# A minibinder interface on a Streptomyces DUF4232 protein

The target was a DUF4232 domain-containing protein from Streptomyces, possibly a single domain of it.

Target sequence: MEDNKPQAKGDACAPSDMKVEARSQAGKLLLVATNTARQPCTAYGFPYVRFDQDQATTGVGEETKPKEPTKVAPGKSAYAAITPTAADGSGGPGRDAKKISVTFQTPAGDPMQRTPATPALPGNTLHVDDQARATYWLPDEGAALKG

The site consisted mostly of loops, with a few strand and helix residues, and mixed aromatic, polar and charged side chains. Design began from an 84-residue minibinder.

Starting sequence: QVLNLTVNGRRYRLELDPSKSLPFLPIYVFRDPKGLRLIVRPTKGGVNVLIFRGDRDVLAYSPRTGSDEEAMEKALAKAERELQ

Predicted structure:
Amino acid sequence: MEDNKPQAKGDACAPSDMKVEARSQAGKLLLVATNTARQPCTAYGFPYVRFDQDQATTGVGEETKPKEPTKVAPGKSAYAAITPTAADGSGGPGRDAKKISVTFQTPAGDPMQRTPATPALPGNTLHVDDQARATYWLPDEGAALKG
Amino acid sequence: QVLNLTVNGRRYRLELDPSKSLPFLPIYVFRDPKGLRLIVRPTKGGVNVLIFRGDRDVLAYSPRTGSDEEAMEKALAKAERELQ
């Protein structure tokens, strides 16, 4: 069966190939998406991030857009950091989220329709407000944590 | 559902694309015959706009203030500069 994506379409990291973990680091939540397949793939765009049963996903720090989509070799990872609250208070009082889901993008920016990744939150909760923002997928955790 | 915007005298009509949307991630799409594709989604606390030309990611913009229309107008103005 030739259910492999065409070479042009198949370079996007498939959710089923990516193991997503979340780490608390530098006051942020670091998402680590590791390519478990034997072929390299490309992590396009930024993660669409949803907390609990929110009816919307977070915003994105557009300044973190890399010049090229992040390529992920087998066994290597792409990184995105979530800044959970706005320091200026513009996100309101916030709440303690208990669940996170992460949806990958197609090359065209559409959400992939497959089951989202649901990594465990470190410490079981994360305080978030309405201005929580994710970075783009980046090849380096330091770059993600700066955004 | 439909969003109608006017930017610099030009009208944009964005339609919800149910084939690409999720319940928590509605995607409104505009396709300019000249190759622009605009994806607009509500976010917690605002709106996010992505602009593509073909599969090329031209712009992402998530204004922290302003109405959805103002955010989209700013994003389209930025995209027009990028495409000139």

All complexes were modeled, and every binding outcome was a prediction rather than a measurement. Each trial made one swap in the current lead, the best design up to that point, and was compared with it.

## Strand 6 and the outlying loops

Trial 1 made A60N in the binder's strand 6, where alanine only grazed the target's Glu62 and Tyr136. Predicted binding was reduced, and the swap was dropped. Asparagine lay against Glu62 and hydrogen-bonded to Tyr136, so the local contacts did not explain the loss.

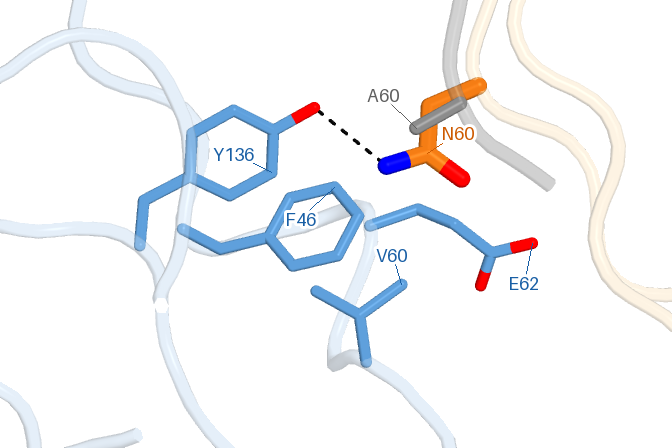
A60N is shown with the old side chain in gray, the new one in orange, and target residues Phe46, Val60, Glu62 and Tyr136 in blue. The close-ups each come from a single predicted structure, whose polar contacts are dashed; the discussion ignores those that don't recur across predictions.

Trial 2, R64W, replaced a binder loop arginine that sat near another positive charge, target Arg133. Computed binding went down, so arginine stayed. Tryptophan found no steady partner, and links from binder Arg37 and Ser62 to target Asp110 and Glu62 were lost, perhaps outweighing any relief from repulsion.

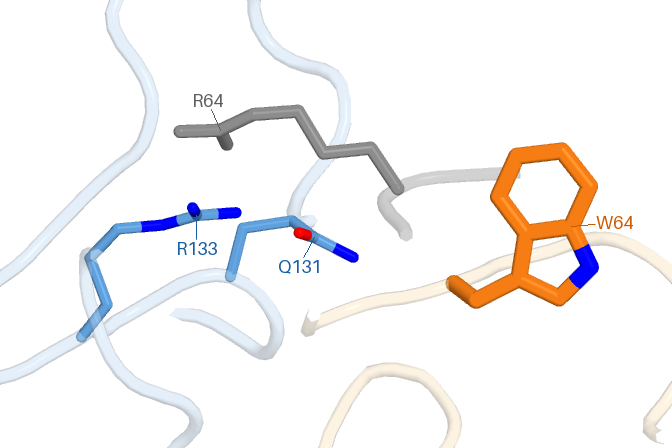
R64W is shown with target Gln131 and Arg133.

In trial 3, S19L changed a binder loop serine that just brushed target Gln113. The design ranked worse and was set aside. Leucine made no lasting contact, possibly leaving a greasy side chain exposed, and binder Arg37 lost its salt bridge to target Asp110.

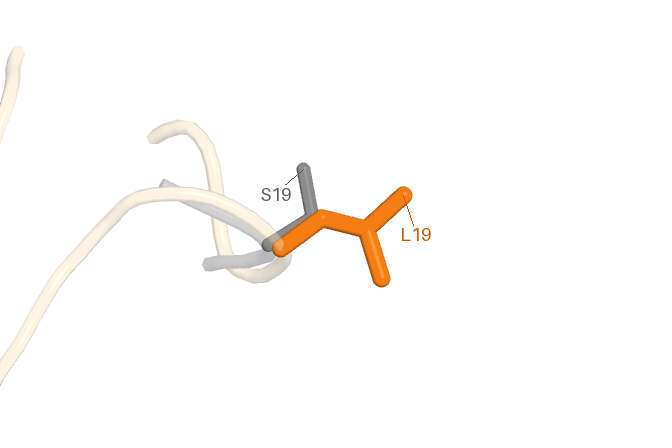
S19L is shown with no target residue near enough to draw.

## Around the target's Asp110 and Thr57

Trial 4 made R37L in the binder's strand 4. Besides pairing with target Asp110, the arginine rested on target Ala108 and hydrogen-bonded to its backbone. The swap was predicted to be harmful and was not kept. Leucine, shorter and nonpolar, held none of these contacts, which probably explained why the binder shifted on the target.

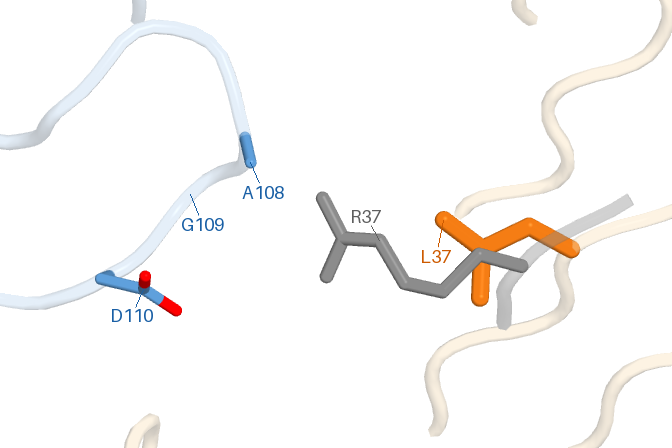
R37L is shown beside target Ala108, Gly109 and Asp110.

Trial 5, F24S, removed a binder loop ring that lay against target Arg50, Gln55 and Thr57. The result was a predicted loss. Serine still touched Arg50 and Gln55 and added a hydrogen bond to Arg50, but it missed Thr57. The polar bond apparently could not replace the ring's broad surface.

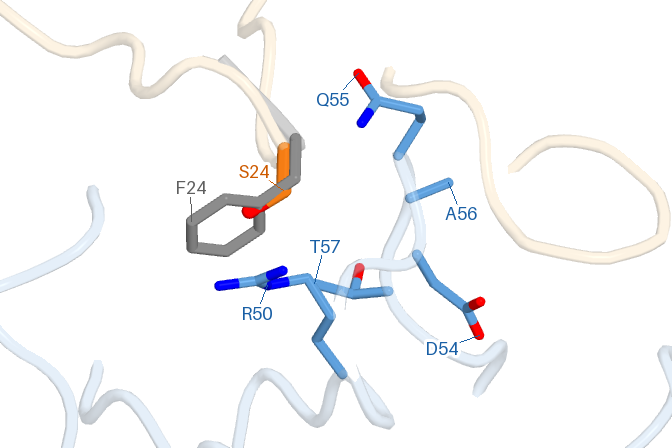
F24S is shown with target Arg50, Asp54, Gln55, Ala56 and Thr57.

Trial 6 tried F24M on the same ring, with the same starting contacts. Computed binding went down, and phenylalanine remained. Methionine reached target Arg50 and Gln55 but not Thr57, suggesting that shape mattered here as well as hydrophobicity.

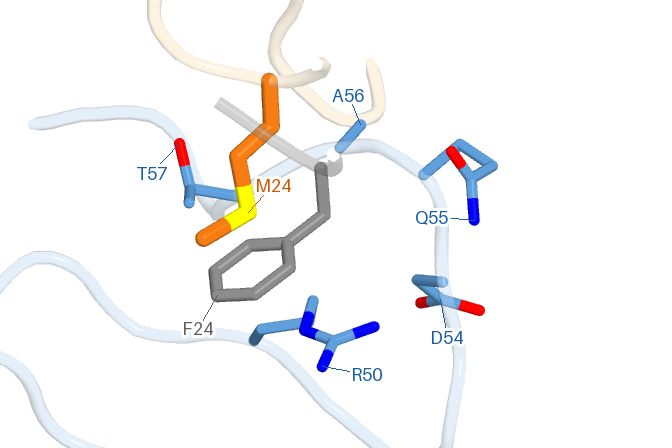
F24M is shown with target Arg50, Asp54, Gln55, Ala56 and Thr57.

Trial 7 made K20R at a binder loop lysine that formed a salt bridge with target Asp110 and a backbone hydrogen bond with target Gln113. It ranked worse and was dropped. Arginine kept that bridge, but the Gln113 bond disappeared, as did binder Arg37's bridge to Asp110. The bulkier charged group may have disturbed this shared arrangement.

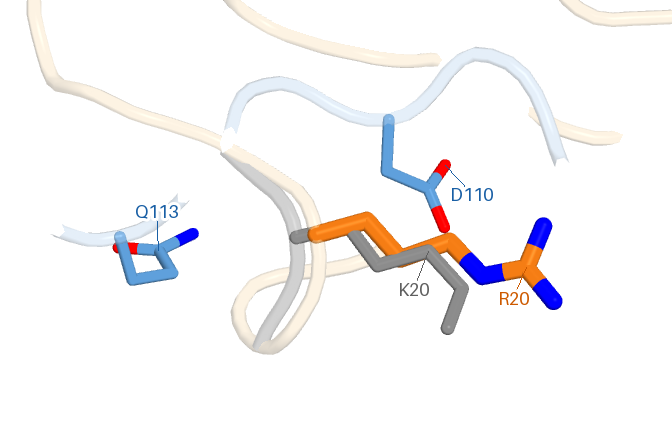
K20R is shown beside target Asp110 and Gln113.

## Strand 6 against the target's Glu62 and Lys65

In trial 8, Y61T replaced a binder tyrosine that had only glancing contact with target Glu62. Predicted binding was improved, and this design became the current lead. Threonine hydrogen-bonded to Glu62 through both backbone and side chain, while binder Leu59 settled onto target Phe46 and Val60. A few contacts elsewhere were lost, but the small, strand-favoring residue probably seated this strand better.

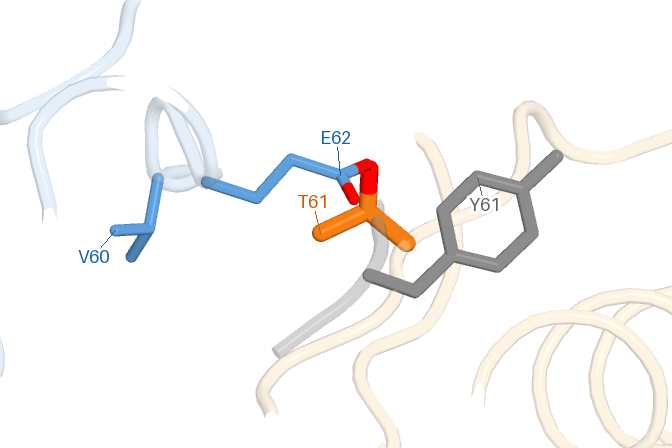
Y61T is shown with target Val60 and Glu62.

Trial 9, D57E, lengthened a binder aspartate that formed a salt bridge with target Lys65. It was predicted to be harmful, so aspartate stayed. Glutamate kept the bridge and added contacts with Lys65 and target Tyr136. The cost may have arisen elsewhere, since binder Lys20, Arg37 and Leu59 lost links to target Gln113, Asp110 and Phe46, respectively.

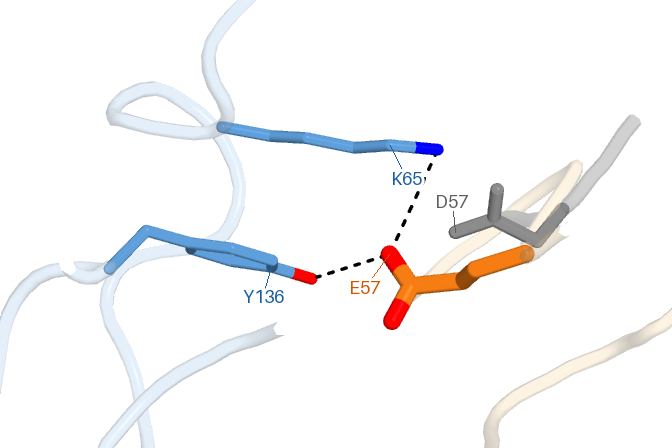
D57E is shown beside target Lys65 and Tyr136.

Trial 10 applied A60N to the current lead, whose alanine skimmed target Glu62. Predicted binding was reduced, and the swap was discarded. Asparagine again met Glu62 and hydrogen-bonded to target Tyr136, while binder Leu59 left target Phe46 and Val60. That may have contributed, although it could not explain the same result in trial 1.

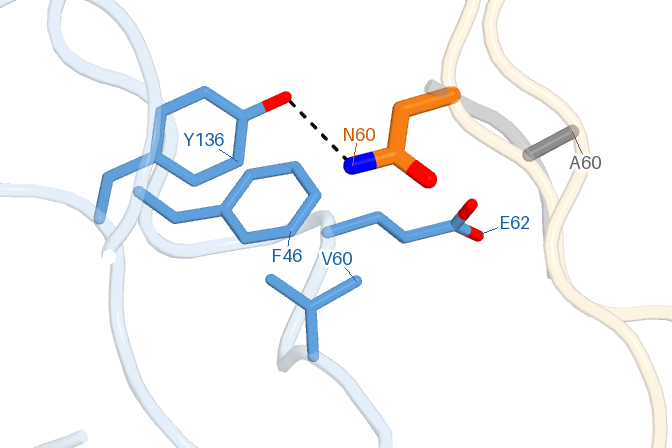
A60N is shown with target Phe46, Val60, Glu62 and Tyr136.

## Strand 4 and the contacting loops

Trial 11 made R41K in the binder's strand 4, where arginine leaned on target Tyr48 and hydrogen-bonded to target Thr57. Computed binding went down, leaving the current lead in place. Lysine retained only the Tyr48 contact, so the likely cost was giving up a bond with nothing in return.

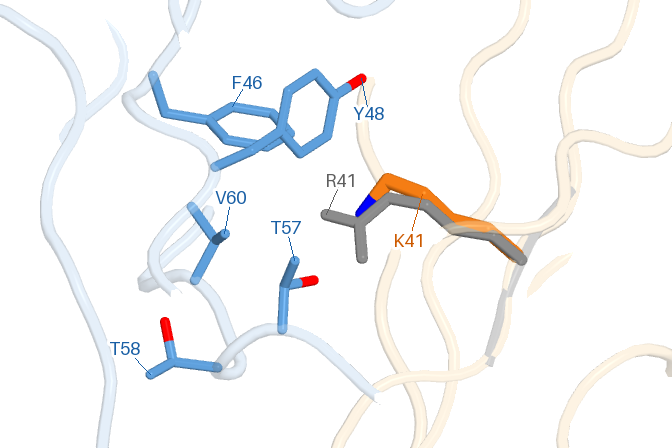
R41K is shown with target Phe46, Tyr48, Thr57, Thr58 and Val60.

Trial 12, G45F, put a ring on a binder loop glycine whose backbone hydrogen-bonded to target Asp130 and Gln131. This brought a predicted loss and was not kept. Phenylalanine touched Gln131, but both bonds vanished. The loop probably relied on glycine's small size or flexibility to approach closely.

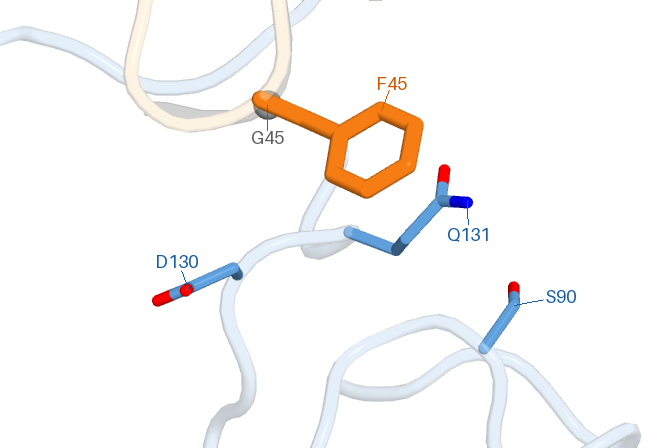
G45F is shown beside target Ser90, Asp130 and Gln131.

In trial 13, I39L altered a binder strand residue resting on target Gly109. Predicted binding was essentially unchanged, and isoleucine was retained. Leucine made the same contact, though binder Leu25 lost touch with target Thr57. Either branched side chain seemed able to cover this spot.

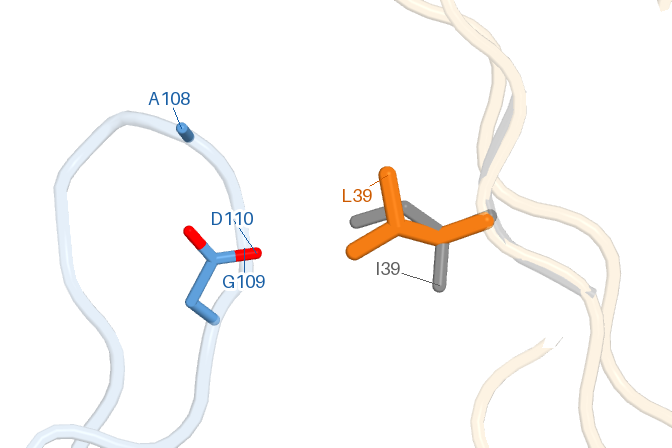
I39L is shown with target Ala108, Gly109 and Asp110.

Trial 14 made K44M in a binder loop. The lysine lay against target Asp54, Ala56 and Asp130, formed salt bridges with both aspartates, and shared a backbone hydrogen bond with target Thr57. It also sat near the like charge of target Arg95. The swap was predicted to be harmless but was not carried forward. Methionine preserved the packing and the backbone bond, and relief from repulsion may have offset the lost bridges.

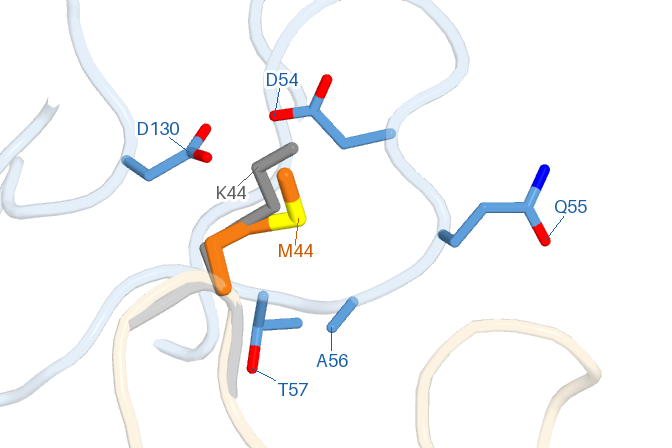
K44M is shown with target Asp54, Gln55, Ala56, Thr57 and Asp130.

Trial 15, R41F, replaced the binder arginine that contacted target Tyr48 and Thr57. Computed binding went up, making this the current lead. Phenylalanine gave up the Thr57 hydrogen bond but nestled against both Phe46 and Tyr48 of the target. Elsewhere, binder Leu22 met target Pro111, and binder Arg37 lost its salt bridge. The ring's fit to the aromatic patch probably outweighed the missing polar contacts.

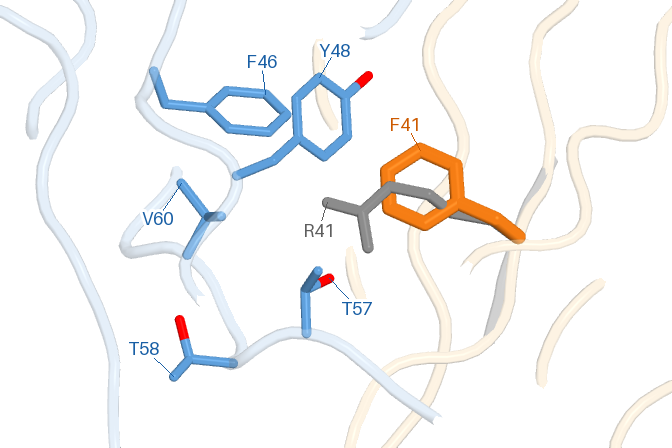
R41F is shown with target Phe46, Tyr48, Thr57, Thr58 and Val60.

Trial 16 made F24P, where the binder's ring still covered target Arg50, Gln55 and Thr57. The design ranked far worse and was rejected. Proline scarcely reached Gln55, and neighboring binder Leu25 left target Tyr48, Thr57 and Pro111 for Arg50. Beyond removing the ring, proline's constrained backbone probably reshaped the loop.

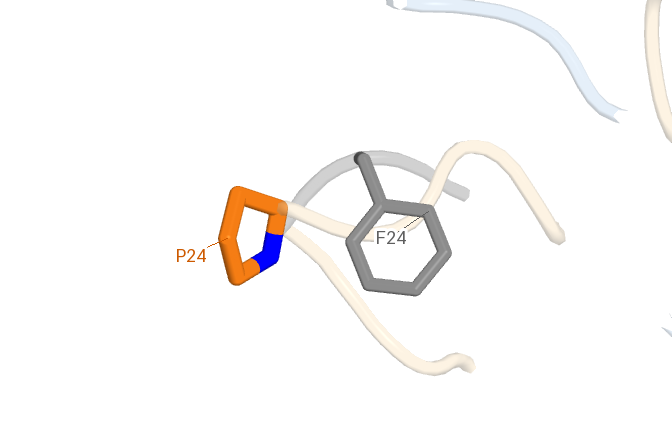
F24P is shown with the old binder overlaid on the new pose and no target residue drawn.

## The whole interface

The best design was R41F+Y61T. It ranked far better than the start, and its interface was predicted with confidence.

Final sequence: QVLNLTVNGRRYRLELDPSKSLPFLPIYVFRDPKGLRLIVFPTKGGVNVLIFRGDRDVLATSPRTGSDEEAMEKALAKAERELQ

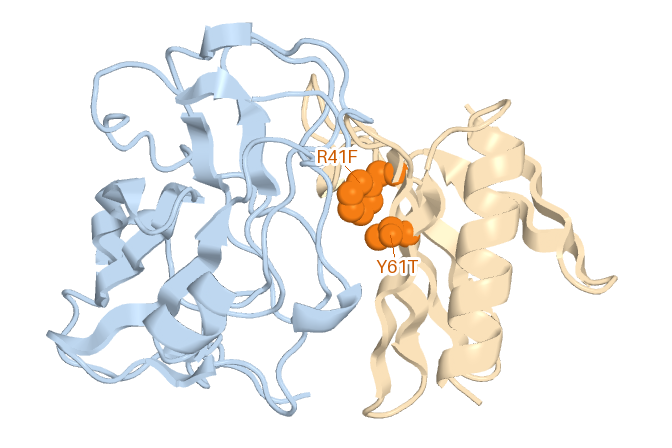
The final complex is shown with the target in pale blue, the binder in pale orange, and the R41F+Y61T side chains as orange spheres.

The predictions favored a binder that covered the target's Phe46 and Tyr48 with hydrophobic side chains: an aromatic ring at binder position 41, supported by Leu25, Leu50 and Leu59. They preferred phenylalanine at binder position 24, spanning target Arg50, Gln55 and Thr57, and a small hydrogen-bonding threonine at position 61, facing target Glu62.

Around these, the predictions favored keeping binder Lys20 and Arg37 beside the target's Asp110 loop, binder Asp57 opposite target Lys65, and the binder's small Gly45 and Ala60. Binder position 39 tolerated leucine, and position 44 tolerated an uncharged methionine.

They weighed most heavily against proline at binder position 24, and also against leucine at 19 and tryptophan at 64, which found nothing to hold. Preserving charge was no safeguard, since K20R, D57E and R41K all reduced predicted binding. Extra hydrogen bonds to target Tyr136 brought no predicted gain either, so a new contact was best judged alongside what the rest of the interface gave up.